Minibinder substitutions against the Cohnella JAMM-motif protein RPN8/RPN11

Target, the proteasome lid subunit RPN8/RPN11 from Cohnella (possibly one domain of it): MRHSPEVQMTEQLLRALIEGCREAIPLEACGVLLGASDDAVLAVHDAVFIPNAAAAPEASFAFEPSAWIAAAFAAQKSRRLVVGFFHSHPASPPLPSDRDLRGWDGFGCHLIIGFRPSEAVRAYKANDDGTWEGLRLSLL

Starting design, a minibinder of 81 residues: MELLRAVRSAPNLTPEQIVEAMVEQAKKEGDYESLLFVLMYIRSGLGKYDEEKVRKVAEEVKDMSMEEIDAELDEWLKENR

Predicted complex (target, then binder):
Amino acid sequence: MRHSPEVQMTEQLLRALIEGCREAIPLEACGVLLGASDDAVLAVHDAVFIPNAAAAPEASFAFEPSAWIAAAFAAQKSRRLVVGFFHSHPASPPLPSDRDLRGWDGFGCHLIIGFRPSEAVRAYKANDDGTWEGLRLSLL
Amino acid sequence: MELLRAVRSAPNLTPEQIVEAMVEQAKKEGDYESLLFVLMYIRSGLGKYDEEKVRKVAEEVKDMSMEEIDAELDEWLKENR
């Protein structure tokens, strides 16, 4: 079995990501991760918040379509690669819900930022069976 | 090619929402590359990502003019709104 990549990001970026998610409480925050990856390492260089347009944003997320596409076009023009996505759980741990499991086709990685019982961040990849597998997250 | 895969993978969006936003953004950018990217997305299919199909579409569209691309995008919007 091929082992999963390690996710790497700076402590400064992780702190900014958590703080941005905290500012959205009680709503879920979400966005896109930009960086680089190979078989061993998925490096996150930046995180771009996308407005949450879900009908029930306290318990679910969906990218506002225009903002997502603008961010994708900007990434292309600056030659930055999308390496994954993120969202937050304002009132629960960073564990995927059934809804989270169904909403992502497994491109790249996915970070969940949870705030209860305390703040924590976990990185995931999708398995072929639709489950999510935890990835090692290393701070640079 | 990697961006096409990423755009299709965004959680909880329908293909129709993505195409509408992409056309709007490409018209705002106003450049050939942006319009071509949207055309490639549409022609390669709104289903699951298929790298071989994307490569085939890229070859089919590589010599299209901006005017030809605009016309096809306008026709797609008229038929799919």

The site on the target is a largely hydrophobic helical face (P65, W68, I69, A70, A72, F73), bordered by the polar S66, Q76 and K77. Beside it lie loop residues F61, A62, F63, V82, D105 and F107, and F85 on a strand. In the starting design, the binder's first helix runs from target Q76 toward F107, the following loop rests on F61, F63 and W68, and the second helix covers P65, I69 and F73. The third helix reaches F73 and K77.

All structures and outcomes here are computational predictions, and none has been checked by experiment. Each variant is built on the best design so far, called the incumbent, and compared with it. Substitutions are always in the binder.

1. A10N+I18V leaves the modelled interface about as good as before. In the binder's loop, N10 lies against target F63 and W68 just as alanine does. On the second helix, V18 settles onto target I69, which isoleucine only grazes. Meanwhile binder P11, L13 and Q17 lose their contacts with F63, W68 and P65, respectively, so gains and losses may cancel. The starting design remains the incumbent.

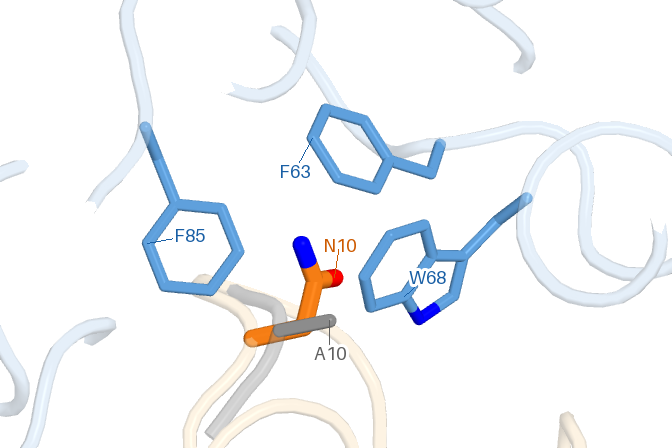
A10N beside target F63, W68 and F85, with the old side chain in gray, the new one in orange and target residues in blue. Throughout, dashed lines are the polar contacts of just the one model drawn; the text follows the consensus of the predictions, so the two can differ.

2. N12L+M22I gives a poorer predicted binder. Binder N12 hydrogen-bonds to the backbone of target F61 and rests against A62, whereas leucine has no polar group to offer and finds no lasting contact. On the second helix, I22 keeps methionine's contact with target I69 and adds F73. The missing hydrogen bond is the likelier cause, although the substitutions are not tested separately. Neither is kept.

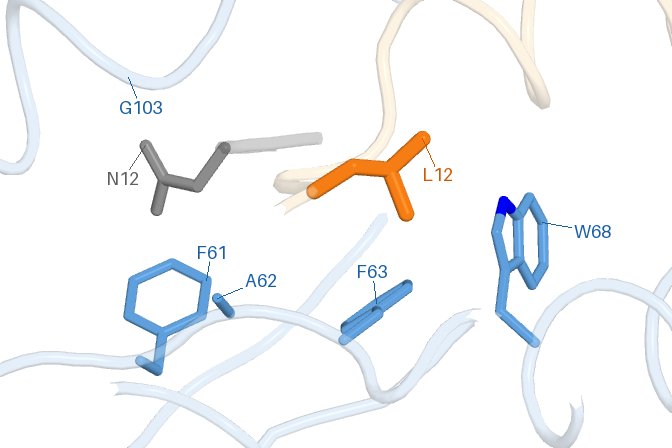
N12L with target F61, A62, F63, W68 and G103.

3. With E24V+E29K, the modelled interface deteriorates. Both positions are on the binder's second helix. E24 only brushes target S66, and valine makes no stable contact. E29 forms a salt bridge with target K77, while lysine brings a like charge to that spot and no longer engages the target. Repulsion is a plausible explanation, but the loss of E24 may contribute too. The incumbent stands.

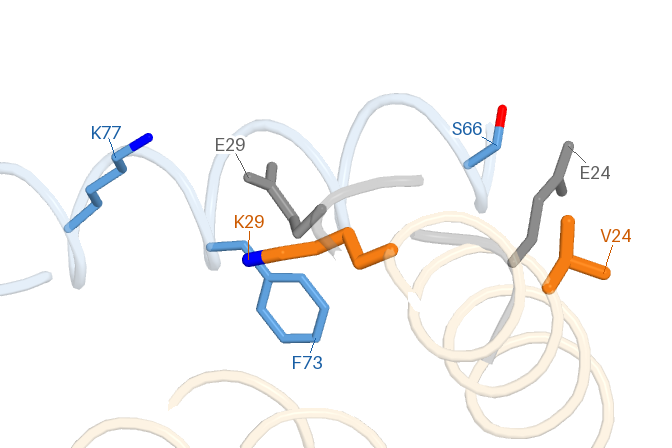
E24V and E29K with target S66, F73 and K77.

4. V7F+P11S is predicted to weaken binding greatly. On the first helix, F7 presses against target W68, I69 and A72, which valine hardly reaches. In the loop, however, P11 nestles among target F61, F63 and F85, and serine leaves these rings uncovered. Binder N12 also loses its hydrogen bond to F61, and L13 comes away from F63 and W68. Proline probably both fills the aromatic patch and holds the loop in shape, though the bulky F7 could also be displacing the loop. The pair is discarded.

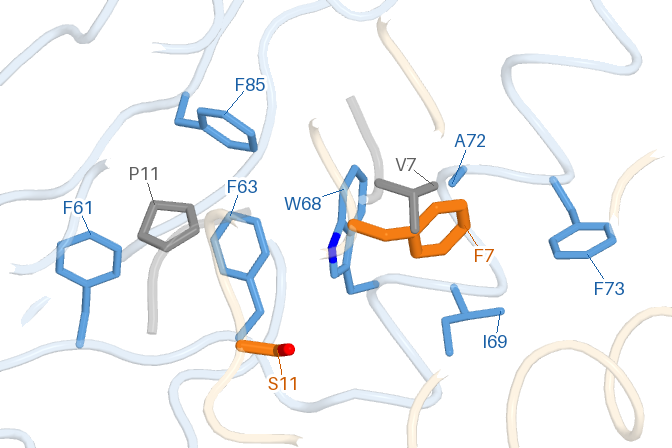
V7F and P11S with target F61, F63, W68, I69, A72, F73 and F85.

5. E2A+D31R makes no real difference to the score. Position 2, at the start of the first helix, only skims target F107 as either residue. D31, in the loop after the second helix, has a salt bridge to target K77 that arginine cannot form. Binder E29 also loses its packing against K77, while P11 gains a contact with target W104. The D31 bridge thus seems dispensable, perhaps because it is exposed to solvent. The incumbent is unchanged.

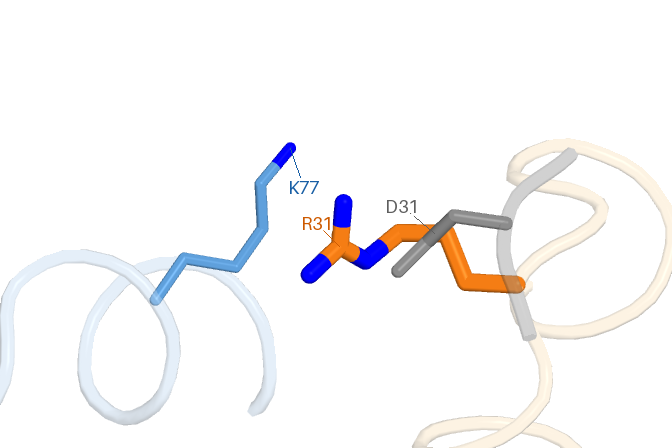
D31R with target K77.

6. R5A alone yields a predicted binder on a par with the incumbent. Alanine on the first helix still touches target F107, suggesting that this contact does not need arginine's length or charge. Elsewhere, binder N12 gains a backbone-to-backbone hydrogen bond with target G103, and E29 no longer packs against K77. R5 is retained.

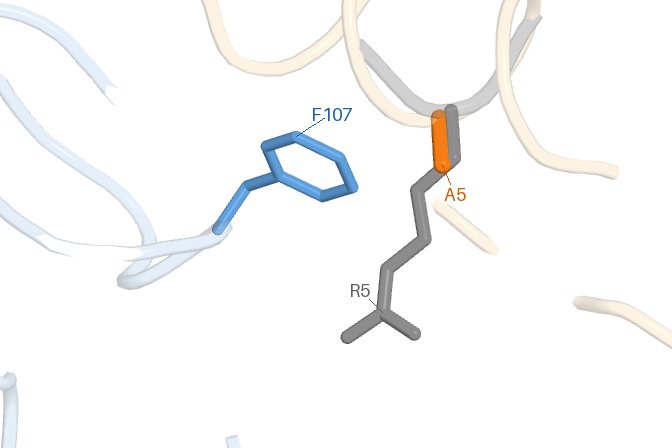
R5A with target F107.

7. A21I+A26L is far inferior by the score, and the binder can no longer be placed on the target with confidence. In the incumbent, these second-helix alanines face the target's helix, A21 against P65 and I69, and A26 against F73. Larger, branched side chains may hold the helices apart, but without a reliable structure neither the mechanism nor the responsible substitution can be established. Both alanines stay.

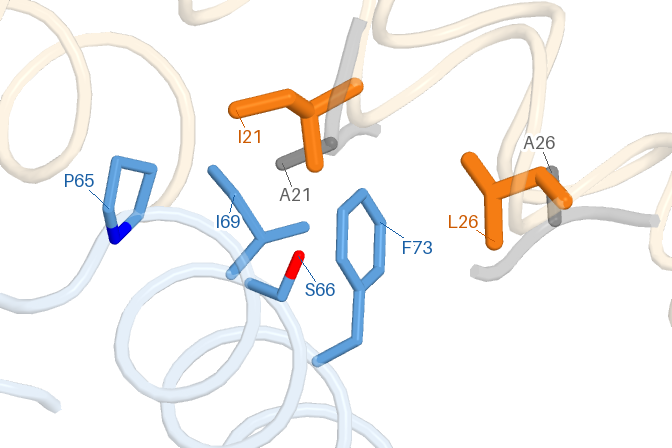
A21I and A26L with target P65, S66, I69 and F73.

8. The modelled interface holds level with A6I+A26Q. On the first helix, I6 keeps alanine's contacts with target V82 and F107 and extends to W68. Q26 still lies on target F73. The first helix gains further contacts through L3 and V7, while Q17, A21 and Q25 on the second helix give some up. Position 26 can evidently hold a larger residue, which casts more suspicion on position 21 in variant 7, although leucine and glutamine differ in shape and polarity. The variant is not adopted.

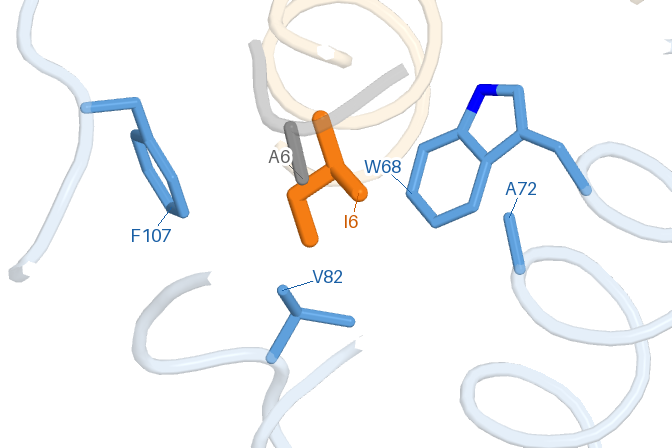
A6I with target W68, A72, V82 and F107.

9. F37V is predicted to strengthen binding. F37, on the third helix, lies against target F73, and the shorter valine has no persistent contact with the target. The gains appear elsewhere: binder L3 now meets F73, V7 meets I69, and N12 makes the backbone hydrogen bond with G103. One reading is that taking this ring off F73 lets the first helix seat more closely. F37V is carried forward in the new incumbent.

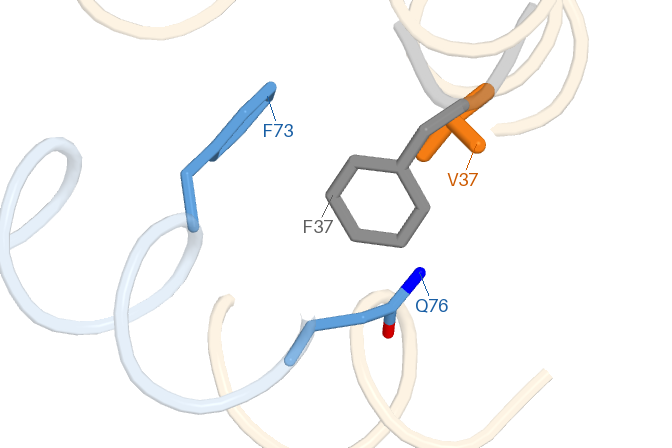
F37V with target F73 and Q76.

10. A10E+A21R produces a much poorer predicted binder, with no trustworthy placement on the target. In the incumbent, A10 is tucked against target F63, W68 and F85, and A21 against P65 and I69. Both substitutions put long, charged side chains into close, nonpolar surroundings, where crowding and the loss of hydration are likely to be costly. Either could be enough to account for the result. The F37V design remains the incumbent.

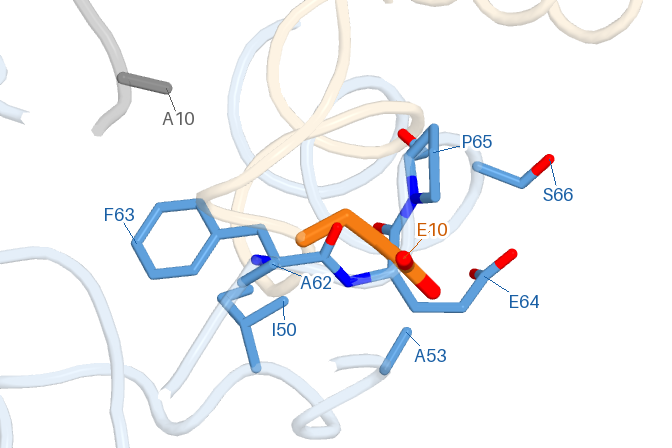
A10E, with the variant overlaid on the incumbent's pose, near target residues including A62, F63, E64, P65 and S66.

11. With A10S+V37Y, the modelled interface improves. Serine in the loop gives up alanine's contacts with target F63 and F85, but stays against W68 and hydrogen-bonds to it. Binder L13 shifts from W68 to P65. Y37 lightly touches target Q76 and does not return to F73, so bulk alone was probably not the drawback of F37. The new hydrogen bond is an attractive explanation, but the substitutions arrive together and share the credit. Both enter the incumbent.

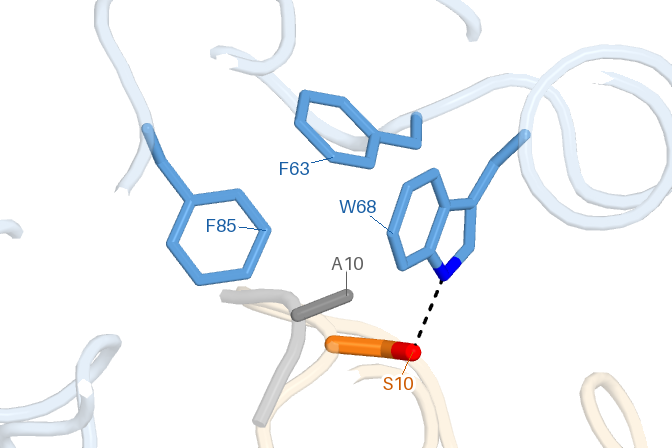
A10S with target F63, W68 and F85.

12. E29L neither strengthens nor weakens predicted binding appreciably. Leucine at the end of the second helix exchanges the salt bridge with target K77 for nonpolar contact with F73, and binder R5 gains a salt bridge to target D105. These may compensate for the loss. An acid is therefore not essential at position 29, and any harm from E29K in variant 3 may have come from adding a positive charge. E29 stays.

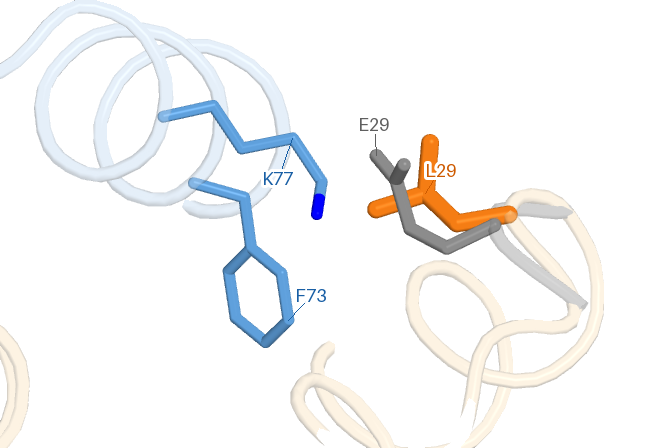
E29L with target F73 and K77.

13. A21V+E29Q is inferior by the score. V21 keeps the contacts with target P65 and I69 and adds S66. Q29 replaces the salt bridge to target K77 with a hydrogen bond and also touches F73. Despite some new contacts elsewhere, the start of the first helix loosens: binder E2 leaves target L81, and L3 loses F73 and its backbone hydrogen bond to Q76. Since position 29 tolerates leucine, valine is the stronger suspect, perhaps acting as a wedge that tilts the binder. That would fit the other enlargements of A21, though none is tested alone. The incumbent is retained.

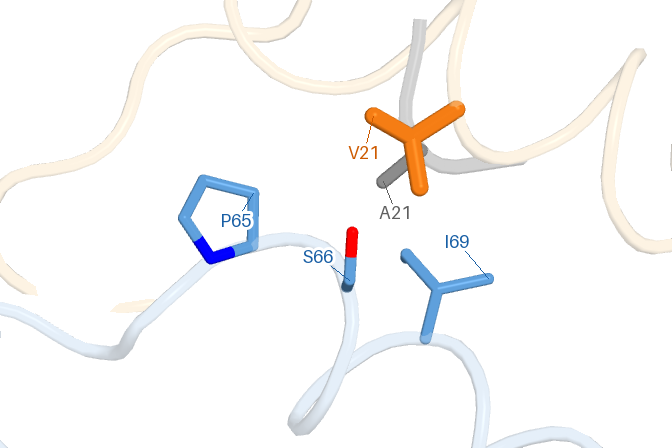
A21V with target P65, S66 and I69.

14. S10V on its own is predicted to weaken binding. Valine lies against target F63, W68 and F85, covering more of the aromatic patch than serine, but it cannot hydrogen-bond to W68. Binder L13 regains W68, while P11 loses F63 and picks up W104. The hydroxyl appears to be worth more than the extra nonpolar contact, and valine's branch may also nudge the loop. S10 is kept.

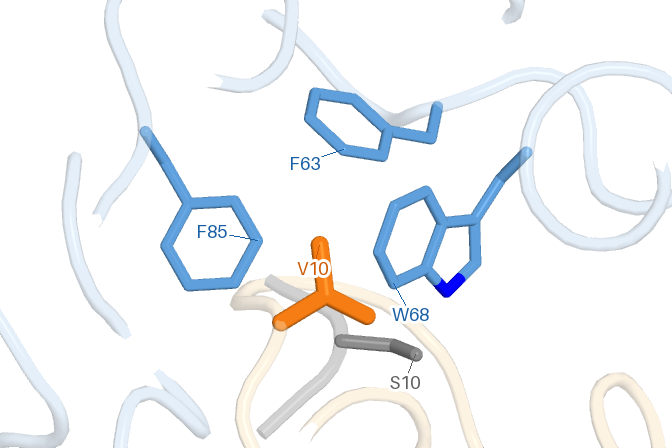
S10V with target F63, W68 and F85.

15. R8F+Y32K gives a better predicted binder. Position 8, on the first helix, only grazes target D105 as either arginine or phenylalanine, and position 32, on the third helix, has no regular contact before or after. Nearby, binder A6 gains a contact with target W68, and R5 forms a salt bridge with D105. That bridge also appears in variants 12 and 14 without an overall gain, so the contacts do not clearly explain this result. Both substitutions pass into the incumbent.

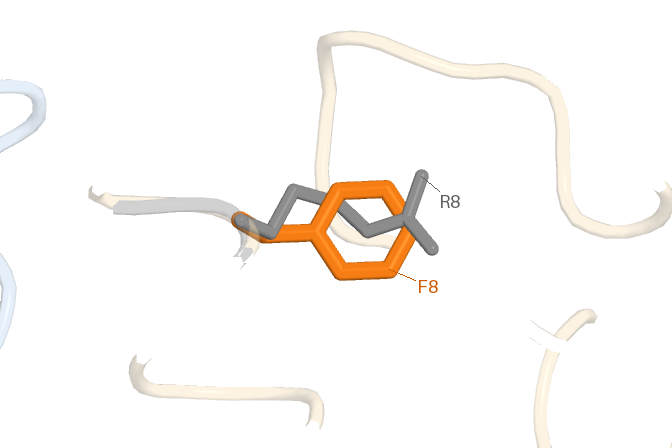
R8F, with no target residue near enough to be drawn.

16. D31E+L35Y leaves the score essentially where it was. In this incumbent, neither D31 in the loop nor L35 on the third helix holds a contact with the target, and their replacements make none either. Binder E29 gains a contact with target F73, to no evident benefit. The substitutions are not kept.

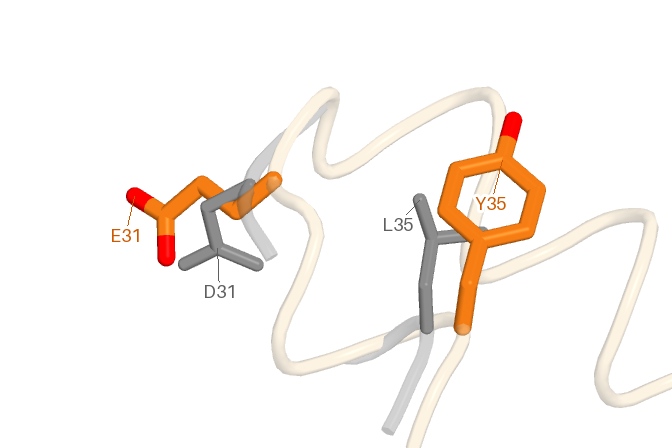
D31E and L35Y, with no target residue near enough to be drawn.

The best design overall is variant 15, which carries R8F+A10S+Y32K+F37Y relative to the start. It is a far better predicted binder than the starting design, and its interface is modelled with confidence. In this model, binder Y37 hydrogen-bonds to target Q76, and E24 to S66.

Final sequence: MELLRAVFSSPNLTPEQIVEAMVEQAKKEGDKESLLYVLMYIRSGLGKYDEEKVRKVAEEVKDMSMEEIDAELDEWLKENR

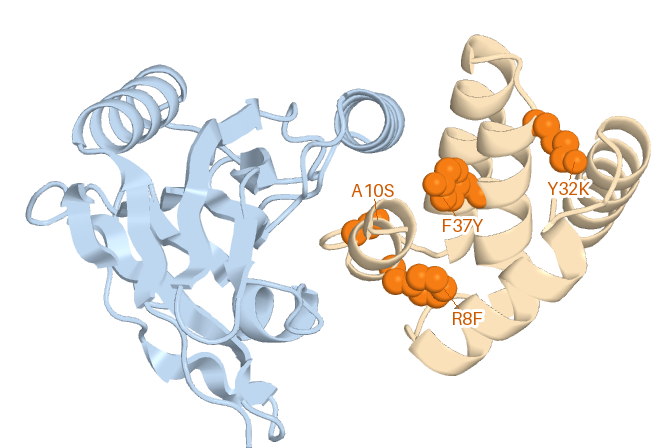
The final complex, with the target in pale blue, the binder in pale orange and the side chains that differ from the start as orange spheres.

The predictions favor a binder that fits a compact loop onto the target's aromatic patch and lays its helices closely along the neighboring hydrophobic face. In the loop, they favor P11 against target F61, F63 and F85, N12 for its hydrogen bond to the F61 backbone, and a small hydrogen-bonding serine at position 10 against W68. Along the helices, binder L3, A6, V7, M22 and Q25 cover target W68, I69, A72 and F73, and position 21 does best as alanine against P65 and I69. At position 37, valine or a tyrosine reaching Q76 is preferred to phenylalanine lying on F73. The salt bridges to target K77 and D105 seem less important, and the benefit of F8 with K32 remains unexplained.

The predictions argue against valine at position 10. With less certainty, because these substitutions come in pairs, they also disfavor enlarging A21, placing an acid at position 10, replacing P11 or N12, and facing target K77 with a lysine at position 29.